Interviewer: The target is a CMP/dCMP-type deaminase domain-containing protein: MADETIVLNQLDEARLARQLKWDRRFLEIAQKVADWSKDPSTKVGTIIIDRNNRLVSTGYNGFPQGVLDLPERYNDRNAKYSMIIHSELNAIIFAKRDLRGYTLYSYPLQPCDRCAGPIIQTGIKRCVAPPCPPDKDTRWQKSFQVAQTMFKEAGVRLDLIELSPKYLGGISA

The starting binder is a nanobody: QVQLVESGGGLVQAGGSLRLSCAASGSISSPYGMGWYRQAPGKQRELVAAIIYSTNTKYADSVKGRFTLSRDNAKNTVYLQMNSLKPEDTAVYYCNVIDEDKYWGQGTQVTVSS

Computed backbone of the complex, before any changes:
Amino acid sequence: MADETIVLNQLDEARLARQLKWDRRFLEIAQKVADWSKDPSTKVGTIIIDRNNRLVSTGYNGFPQGVLDLPERYNDRNAKYSMIIHSELNAIIFAKRDLRGYTLYSYPLQPCDRCAGPIIQTGIKRCVAPPCPPDKDTRWQKSFQVAQTMFKEAGVRLDLIELSPKYLGGISA
Amino acid sequence: QVQLVESGGGLVQAGGSLRLSCAASGSISSPYGMGWYRQAPGKQRELVAAIIYSTNTKYADSVKGRFTLSRDNAKNTVYLQMNSLKPEDTAVYYCNVIDEDKYWGQGTQVTVSS
């Protein structure tokens, strides 16, 4: 009993530590991708990782390719809302391949309800993101709750992990 | 530097409860994965509870249903609520990160009398 528990805990800890190490690494990449967004207020980055920890796709929120990135459009809430493509959807579209069983990382926010559907339909099995800040607008919180419900019902795992501050300030390689 | 300070141990009768605290010092703004470990005399240190994501907790079979791990991210503090304590739970309890690099403190003694 005690020996079996110790062995299971030790194996479980090593696997958990390795998974957390890679999740932090991939969230840091998603954070870097987010910096490429031209949205002055909300910069979101997404990456998609295969079963062998290989980067398959990236995406950030922005207007579709060829649509002009005029500053007044990003500063006009109605224009921005109508024209912008979410980072998750861009990453899915740019992947140009079967995504079944893959993992999606998004930074700094989890996928919203609008992106949860497409993610589920691709067969992605796991999403990783930072937790929603508690001071976010009620509309954001409701959207994330709907997305969480959809993921749970569809069997898509959502893991929420906070990044370490030691990677803040652009000191990553 | 990471500093982890355990507190809340003590002497308690079988069937009783204790709440352990693990406070992280100011070099960590948010813990990634945290675990509670224990070491009884003559035994190896074992992981008994871990929190690896915001709501994902794991427990050793020997404590499942009796121990509850929780986290207060605002205080950089992790708690272990221990209910229905048994003499077999007597040990020094330690917290640490779920990472390759570990920093063990003095721990906090939990003694459960029959």
């Amino acid at each position: 009993m005690a020996d079996e528990t110790i062995v299971l805990n030790q194996l479980d800890e090593a696997r958990l530590a390795r998974q957390l190490k890679w999740d932090r690494r991939f969230l840091e990449i998603a954070q870097k991708v987010a910096d490429w967004s031209k949205d002055p207020s909300t910069k979101v980055g997404t990456i998609i990782i295969d079963r062998n920890n290989r980067l398959v796709s990236t995406g950030y929120n922005g207007f579709p390719q060829g649509v002009l990135d005029l500053p007044e459009r990003y500063n006009d809430r109605n224009a921005k809302y109508s024209m912008i493509i979410h980072s998750e959807l861009n990453a899915i579209i740019f992947a140009k391949r079967d995504l079944r069983g893959y993992t999606l990382y998004s930074y700094p926010l989890q996928p919203c309800d609008r992106c949860a559907g497409p993610i589920i339909q691709t067969g992605i099995k796991r999403c990783v993101a930072p937790p929603c800040p508690p001071d976010k607008d009620t509309r954001w919180q409701k959207s994330f709750q709907v997305a969480q419900t959809m993921f749970k019902e569809a069997g898509v795992r959502l893991d929420l992990i906070e990044l370490s501050p030691k990677y803040l300030g652009g000191i990553s390689a | 530097q990471v500093q982890l300070v355990e507190s809340g141990g003590g002497l308690v009768q079988a069937g009783g409860s204790l709440r352990l605290s693990c406070a992280a010092s100011g070099s960590i703004s948010s813990p990634y994965g945290m675990g509670w470990y224990r070491q009884a005399p003559g035994k190896q240190r074992e992981l008994v509870a871990a929190i690896i994501y915001s709501t994902n907790t794991k427990y050793a079979d020997s404590v499942k249903g009796r121990f509850t791990l929780s986290r207060d991210n605002a205080k950089n503090t992790v708690y272990l609520q221990m209910n229905s304590l048994k003499p077999e739970d007597t040990a020094v309890y330690y917290c640490n990160v779920i990472d390759e690099d570990k920093y063990w403190g003095q721990g906090t003694q939990v003694t459960v009398s029959s």

Numbering each chain sequentially, how does it sit?

Designer: Its CDR3 and framework meet the target helix spanning Glu13 to Arg24, while CDR1 and CDR2 reach the strand and loop around target Ile161. These structures and all the outcomes are predictions, with no affinity measurements behind them.

Interviewer: Binder Ile52 grazes target Leu16 and Leu20, Lys58 rests on that Leu16, and Lys102 pairs with target Glu13. Would dropping I52S/K58R/K102N mean missing a better binder?

Designer: No, predicted binding declines sharply, and no reliable pose emerges. Losing the salt bridge may contribute, but the swaps aren't separable.

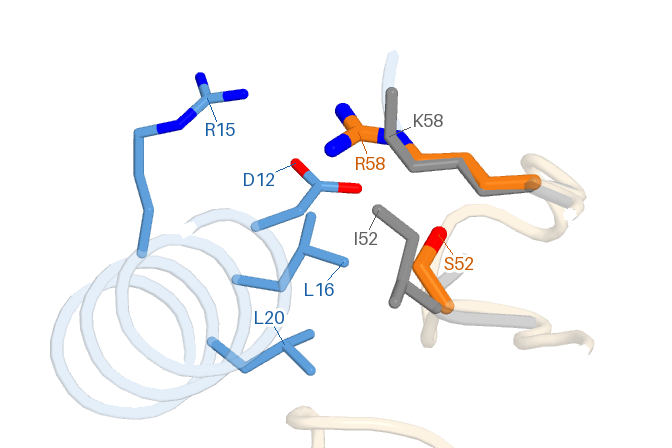
K58R and I52S overlaid on the earlier pose near target Arg15, Leu16 and Leu20, with old side chains gray, new ones orange and target residues blue. In every panel, a dashed line is a polar contact in that particular model; a bond that most other predictions lack is treated as absent in the text.

Interviewer: Binder Ser29 touches target Pro165, and Tyr32 lies against target Arg24 and Ile161 through Leu163. Is S29N/Y32E/I52T, which also replaces the lightly engaged Ile52, an upgrade?

Designer: No, it's a large predicted downgrade, without a dependable pose. Removing the broad aromatic contact is one possible cause.

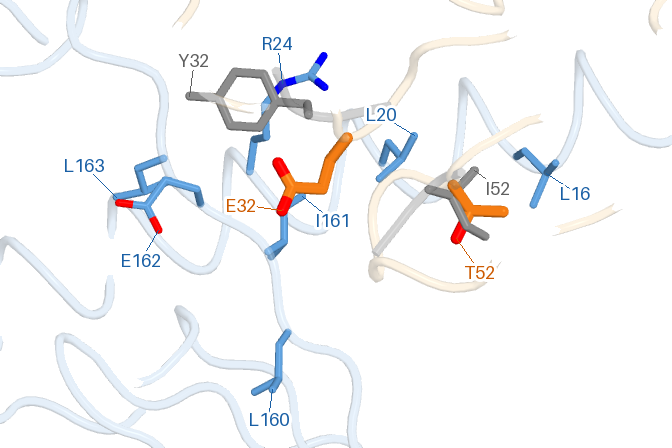
Y32E and I52T overlaid on the earlier pose near target Leu20, Arg24 and Ile161.

Interviewer: Binder Asp99 forms a salt bridge with target Arg24. What happens with D99V?

Designer: Computed binding gets much weaker and the placement becomes uncertain. Valine can't pair with arginine, which suggests the charge matters.

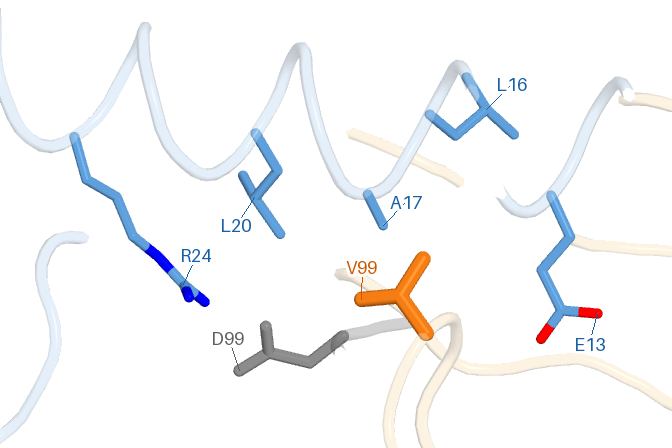
D99V with target Ala17, Leu20 and Arg24.

Interviewer: Binder Tyr53 hydrogen-bonds to target Gln19, Asp23 and Arg126, while binder Tyr32 and Ser54 bond to the target's backbone. Does Y32H/Y53P/S54R sacrifice strength?

Designer: Yes, a great deal in the prediction, with no trustworthy pose. Proline can't reproduce the tyrosine's bonds, though any of the swaps could contribute.

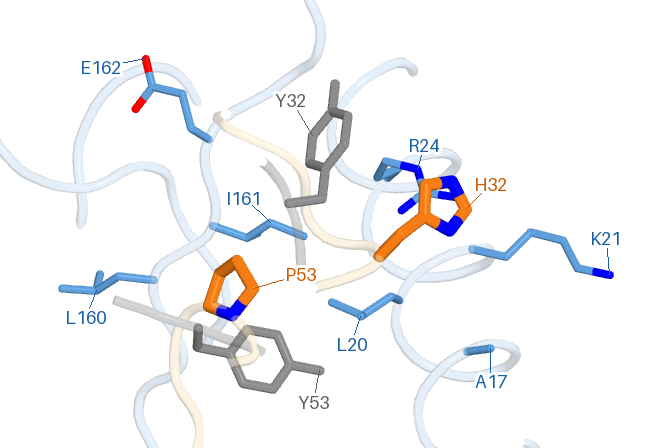
Y32H and Y53P overlaid on the earlier pose near target Leu20, Arg24 and Ile161.

Interviewer: K58E replaces the lysine resting on target Leu16. Would I miss a better binder by dropping it?

Designer: Yes, keep it; it's predicted to bind better and becomes the best design so far. Glu58 forms a salt bridge with target Arg15, which lysine would tend to repel. That apparently outweighs the contacts with target Leu163 and Asn9 lost as the binder shifts.

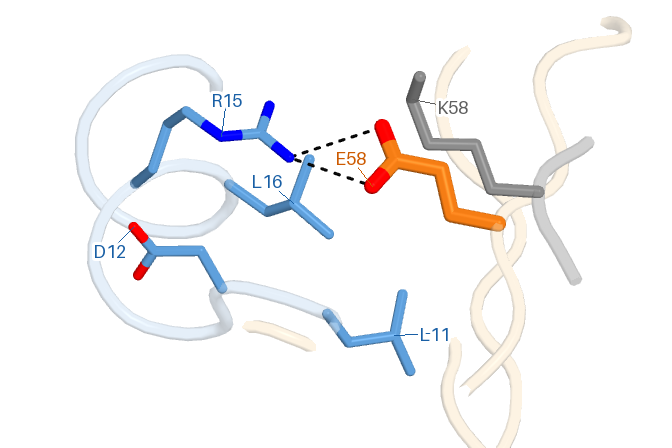
K58E with target Arg15 and Leu16.

Interviewer: Binder Tyr53 retains its hydrogen bonds, Glu58 has its bridge, and Glu100 now lacks a steady partner. Is Y53F/E58Y/E100I an upgrade on the K58E design?

Designer: No, it's a steep computed downgrade, with no convincing pose. Removing both the hydroxyl and the bridge probably costs too much polar anchoring.

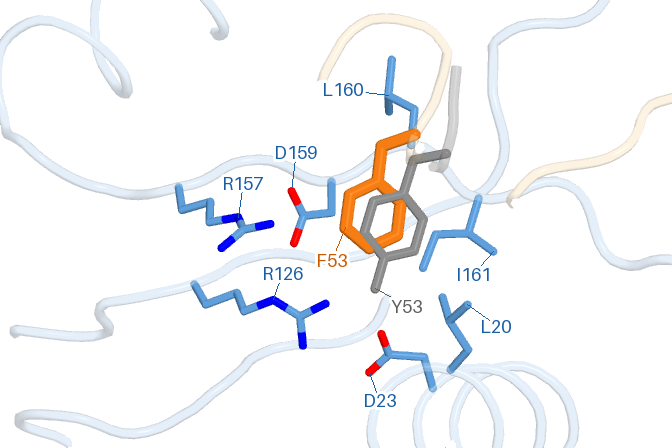
Y53F with target Asp23, Arg126 and Ile161.

Interviewer: What happens with S29T/Y53F/K102N? Binder Ser29 now has no stable contact, Tyr53 holds its polar network, and Lys102 pairs with target Glu13.

Designer: Expected binding gets far weaker, and the pose is unresolved. Again a hydroxyl and a salt bridge go together, so I can't blame either alone.

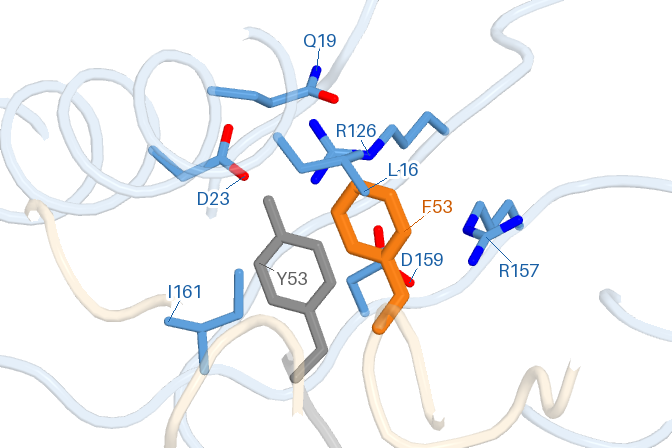
Y53F with target Gln19, Asp23 and Arg126.

Interviewer: Binder Ile28 and Tyr32 have no consistent partners here, while Asp99 pairs with target Arg24. Does I28E/Y32H/D99R sacrifice strength?

Designer: Yes, modelled strength falls. In a shifted pose, Glu28 stays unengaged, His32 packs and hydrogen-bonds with target Arg24, and Arg99 only brushes target Glu13 and Ala17. The lost salt bridge may outweigh the gains, which include contacts with target Leu160 and Ser164.

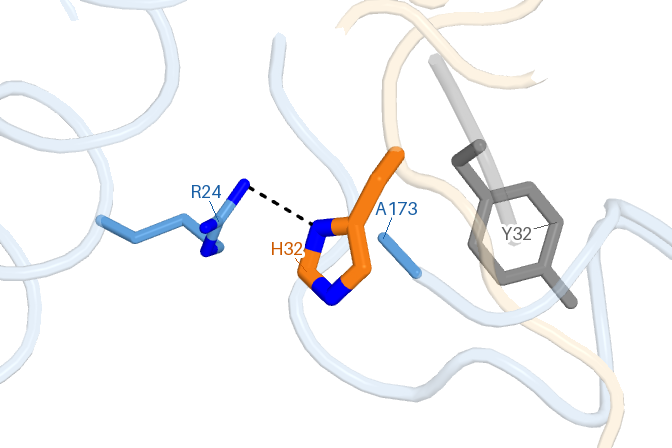
Y32H near target Arg24, with the old binder overlaid on the new pose.

Interviewer: Binder Pro31 skims target Glu162, Asn56 skims target Arg157 and Asp159, and Asp99 keeps its bridge. Would skipping P31L/N56Q/D99E mean missing a better binder?

Designer: Yes, this candidate is predicted to bind better, so all three swaps carry forward. The binder moves, setting Leu31 against target Tyr167 and bonding Gln56 to target Gln19 and Arg157. Tyr32 engages target Ile161 and Glu162. These gains plausibly offset Glu99 only grazing target Arg24 and Tyr53 losing its bond to target Gln19.

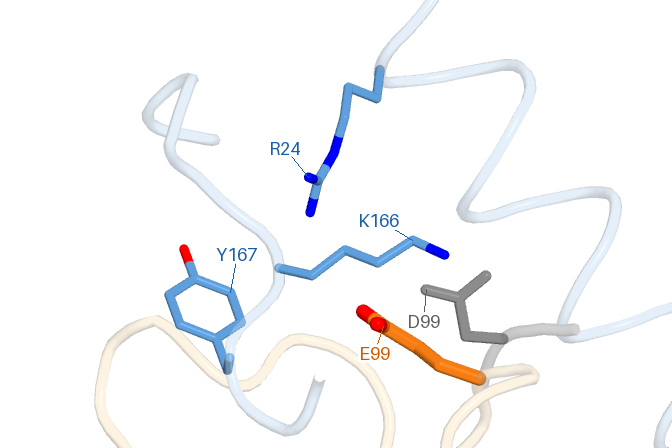
D99E with target Arg24, Lys166 and Tyr167.

Interviewer: Binder Ile52 now sits against target Leu16 and Leu20. Is I52P an upgrade over the best design so far?

Designer: No, it's a predicted downgrade. Proline touches both leucines, but the pose shifts. Binder Leu31 and Tyr53 gain hydrogen bonds, while Tyr32 loses its contacts and Gln56 its bond to target Gln19, perhaps a poor trade.

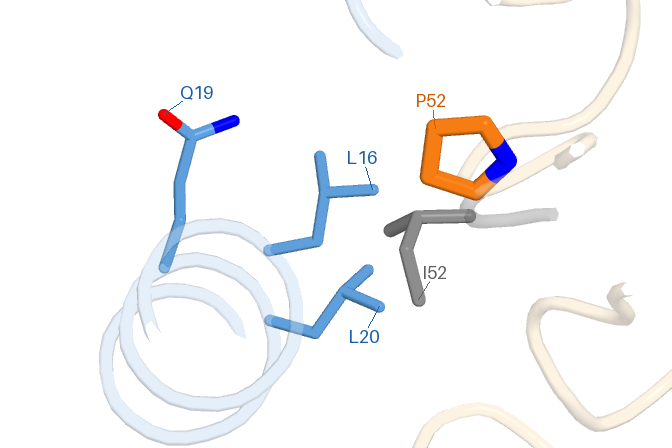
I52P with target Leu16, Gln19 and Leu20.

Interviewer: Binder Ser54 currently has no lasting contact. What happens if we go with S54V?

Designer: Computed binding gets much weaker. Valine meets target Leu160 in an altered pose, and that contact doesn't explain the drop.

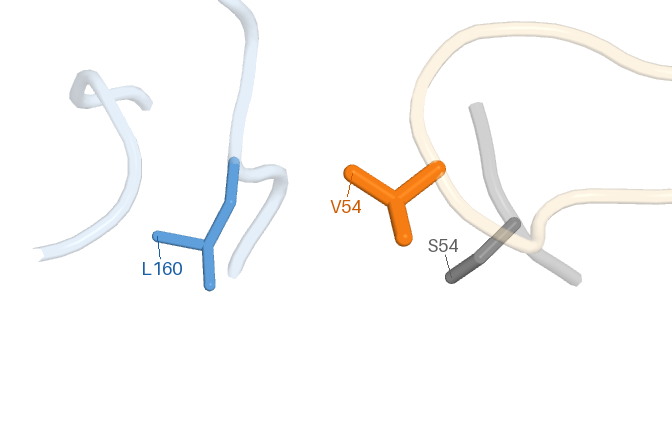
S54V with target Leu160.

Interviewer: Binder Tyr32 leans on target Ile161 and bonds to the backbone of target Glu162. Does Y32T sacrifice strength?

Designer: Yes, predicted strength drops. The binder shifts, and threonine keeps the Ile161 contact while bonding to target Arg24. That may not repay losing the ring and the backbone bond.

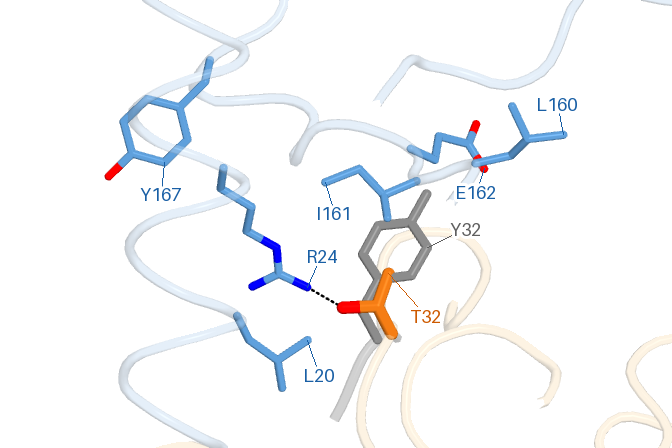
Y32T with target Arg24, Ile161 and Glu162.

Interviewer: Y32T/I52P/T55N replaces that same tyrosine, the isoleucine against the target's leucines, and binder Thr55, which has no steady contact. Would dropping it mean missing a better binder?

Designer: Yes, keep all three; modelled binding improves, making this the best design so far. In the new pose, Asn55 bonds to the backbone of target Leu158 and Leu160, Pro52 touches target Leu16, and Thr32 is unengaged. Tyr53 gains bonds to target Gln19 and Arg126, while Gln56 loses its earlier ones. Since Y32T and I52P each hurt alone, Asn55 gripping the strand is a plausible explanation, but it may depend on the other swaps.

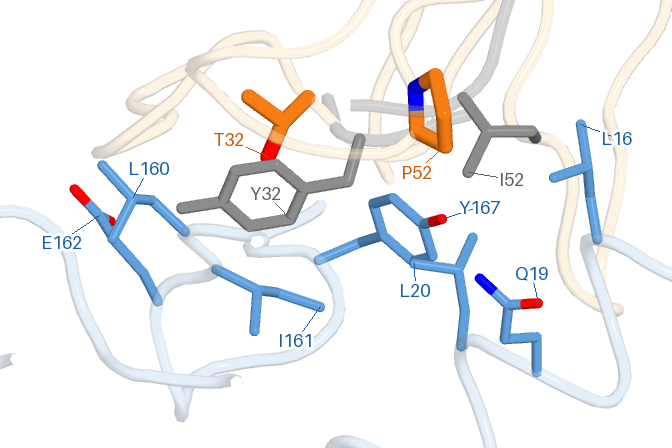
I52P and Y32T with target Leu16, Leu20 and Ile161.

Interviewer: Binder Ser29 now bonds to target Glu162, Ser54 bonds to the backbone of target Leu160, and Ile98 covers target Leu16, Ala17 and Leu20. Is S29R/S54H/I98T an upgrade?

Designer: No, it's a major predicted downgrade, with no credible pose. Threonine may suit that hydrophobic patch poorly, and the serines' bulkier replacements may disrupt their bonds.

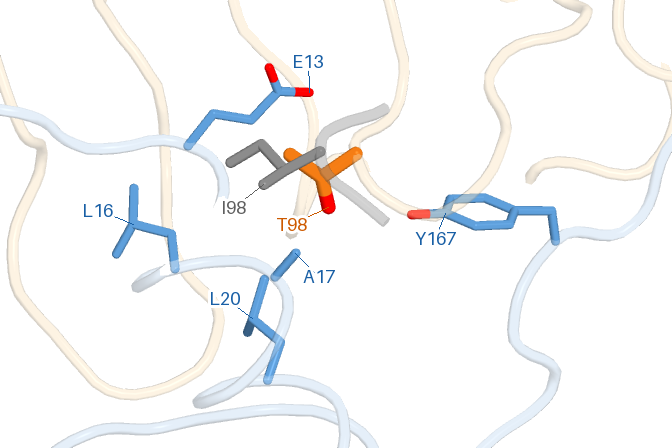
I98T overlaid on the earlier pose near target Leu16, Ala17 and Leu20.

Interviewer: Binder Ser27 has no regular partner, Tyr53 spans the target's helix and strands, and Asn55 holds the strand backbone. What happens with S27D/Y53F/N55G?

Designer: Expected binding weakens greatly, and no pose is reliable. Losing the hydroxyl and amide could explain it. Every candidate containing Y53F fares badly, although none isolates it.

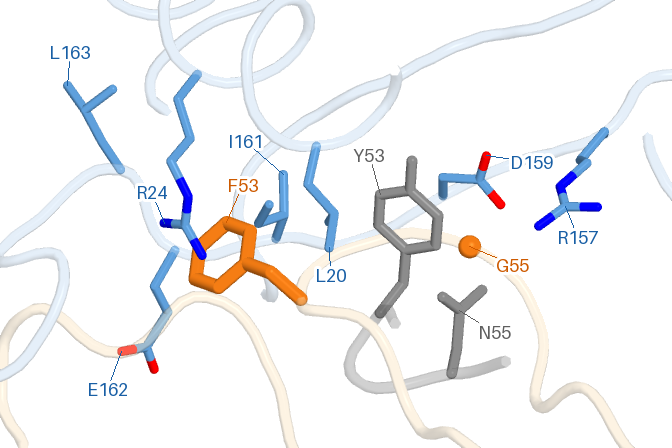
Y53F and N55G overlaid on the earlier pose near target Leu20, Asp159 and Ile161.

Interviewer: Binder Gln56 contacts target Arg157 through Asp159, Tyr59 brushes target Leu11, and Ile98 covers the hydrophobic patch. Does Q56W/Y59R/I98F sacrifice strength?

Designer: Yes, computed strength falls sharply. Trp56 keeps only a bond to target Asp159, Arg59 remains marginal, and Phe98 covers the patch plus target Glu13. The added bulk may drive the accompanying shift, in which binder Glu58 loses its bridges to target Arg15 and Arg157, and Val97 leaves target Tyr167.

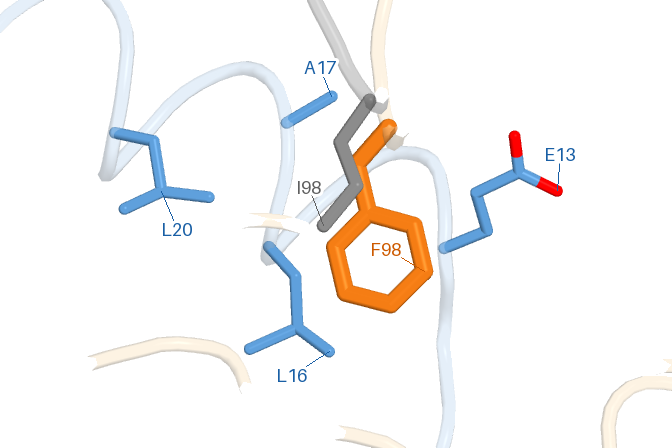
I98F with target Glu13, Leu16, Ala17 and Leu20.

Interviewer: Which design is best overall?

Designer: The one carrying P31L/Y32T/I52P/T55N/N56Q/K58E/D99E. It's predicted to bind far better than the start, with a confidently modelled interface: QVQLVESGGGLVQAGGSLRLSCAASGSISSLTGMGWYRQAPGKQRELVAAIPYSNQTEYADSVKGRFTLSRDNAKNTVYLQMNSLKPEDTAVYYCNVIEEDKYWGQGTQVTVSS

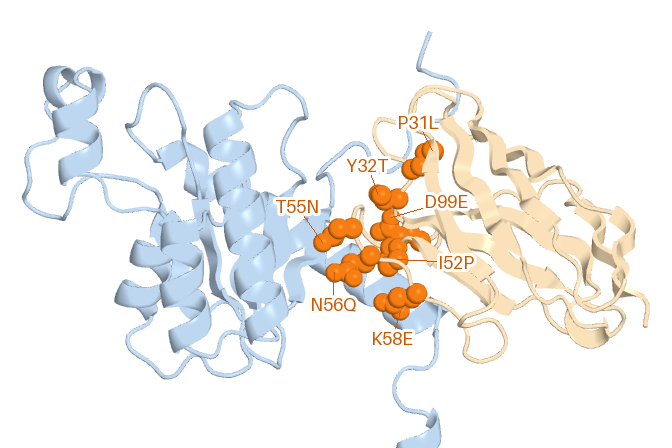
The final complex, with the target pale blue, the binder pale orange and side chains that differ from the start as orange spheres.

Interviewer: What does this target want from a binder?

Designer: The predictions favor hydrophobic packing surrounded by matched charges. Binder Ile98 covers target Leu16, Ala17 and Leu20. Around it, they favor an acid at 58 for target Arg15 and Arg157, another at 99 for target Arg24, and binder Lys102 and Tyr37 facing target Glu13.

In CDR2, they favor tyrosine at 53, offering a ring for packing and a hydroxyl for target Gln19, Asp23 and Arg126. Next come a small serine at 54 and amides at 55 and 56, hydrogen-bonding along the target strand from Leu158 to Leu160.

They disfavor valine at 54 or 99 and, less certainly because other swaps come along, removing the Tyr53 hydroxyl or replacing Ile98 or Lys102. Binder Thr32 and Pro52 are favored only in the combination with Asn55, so a swap that loses alone can still belong in a better design.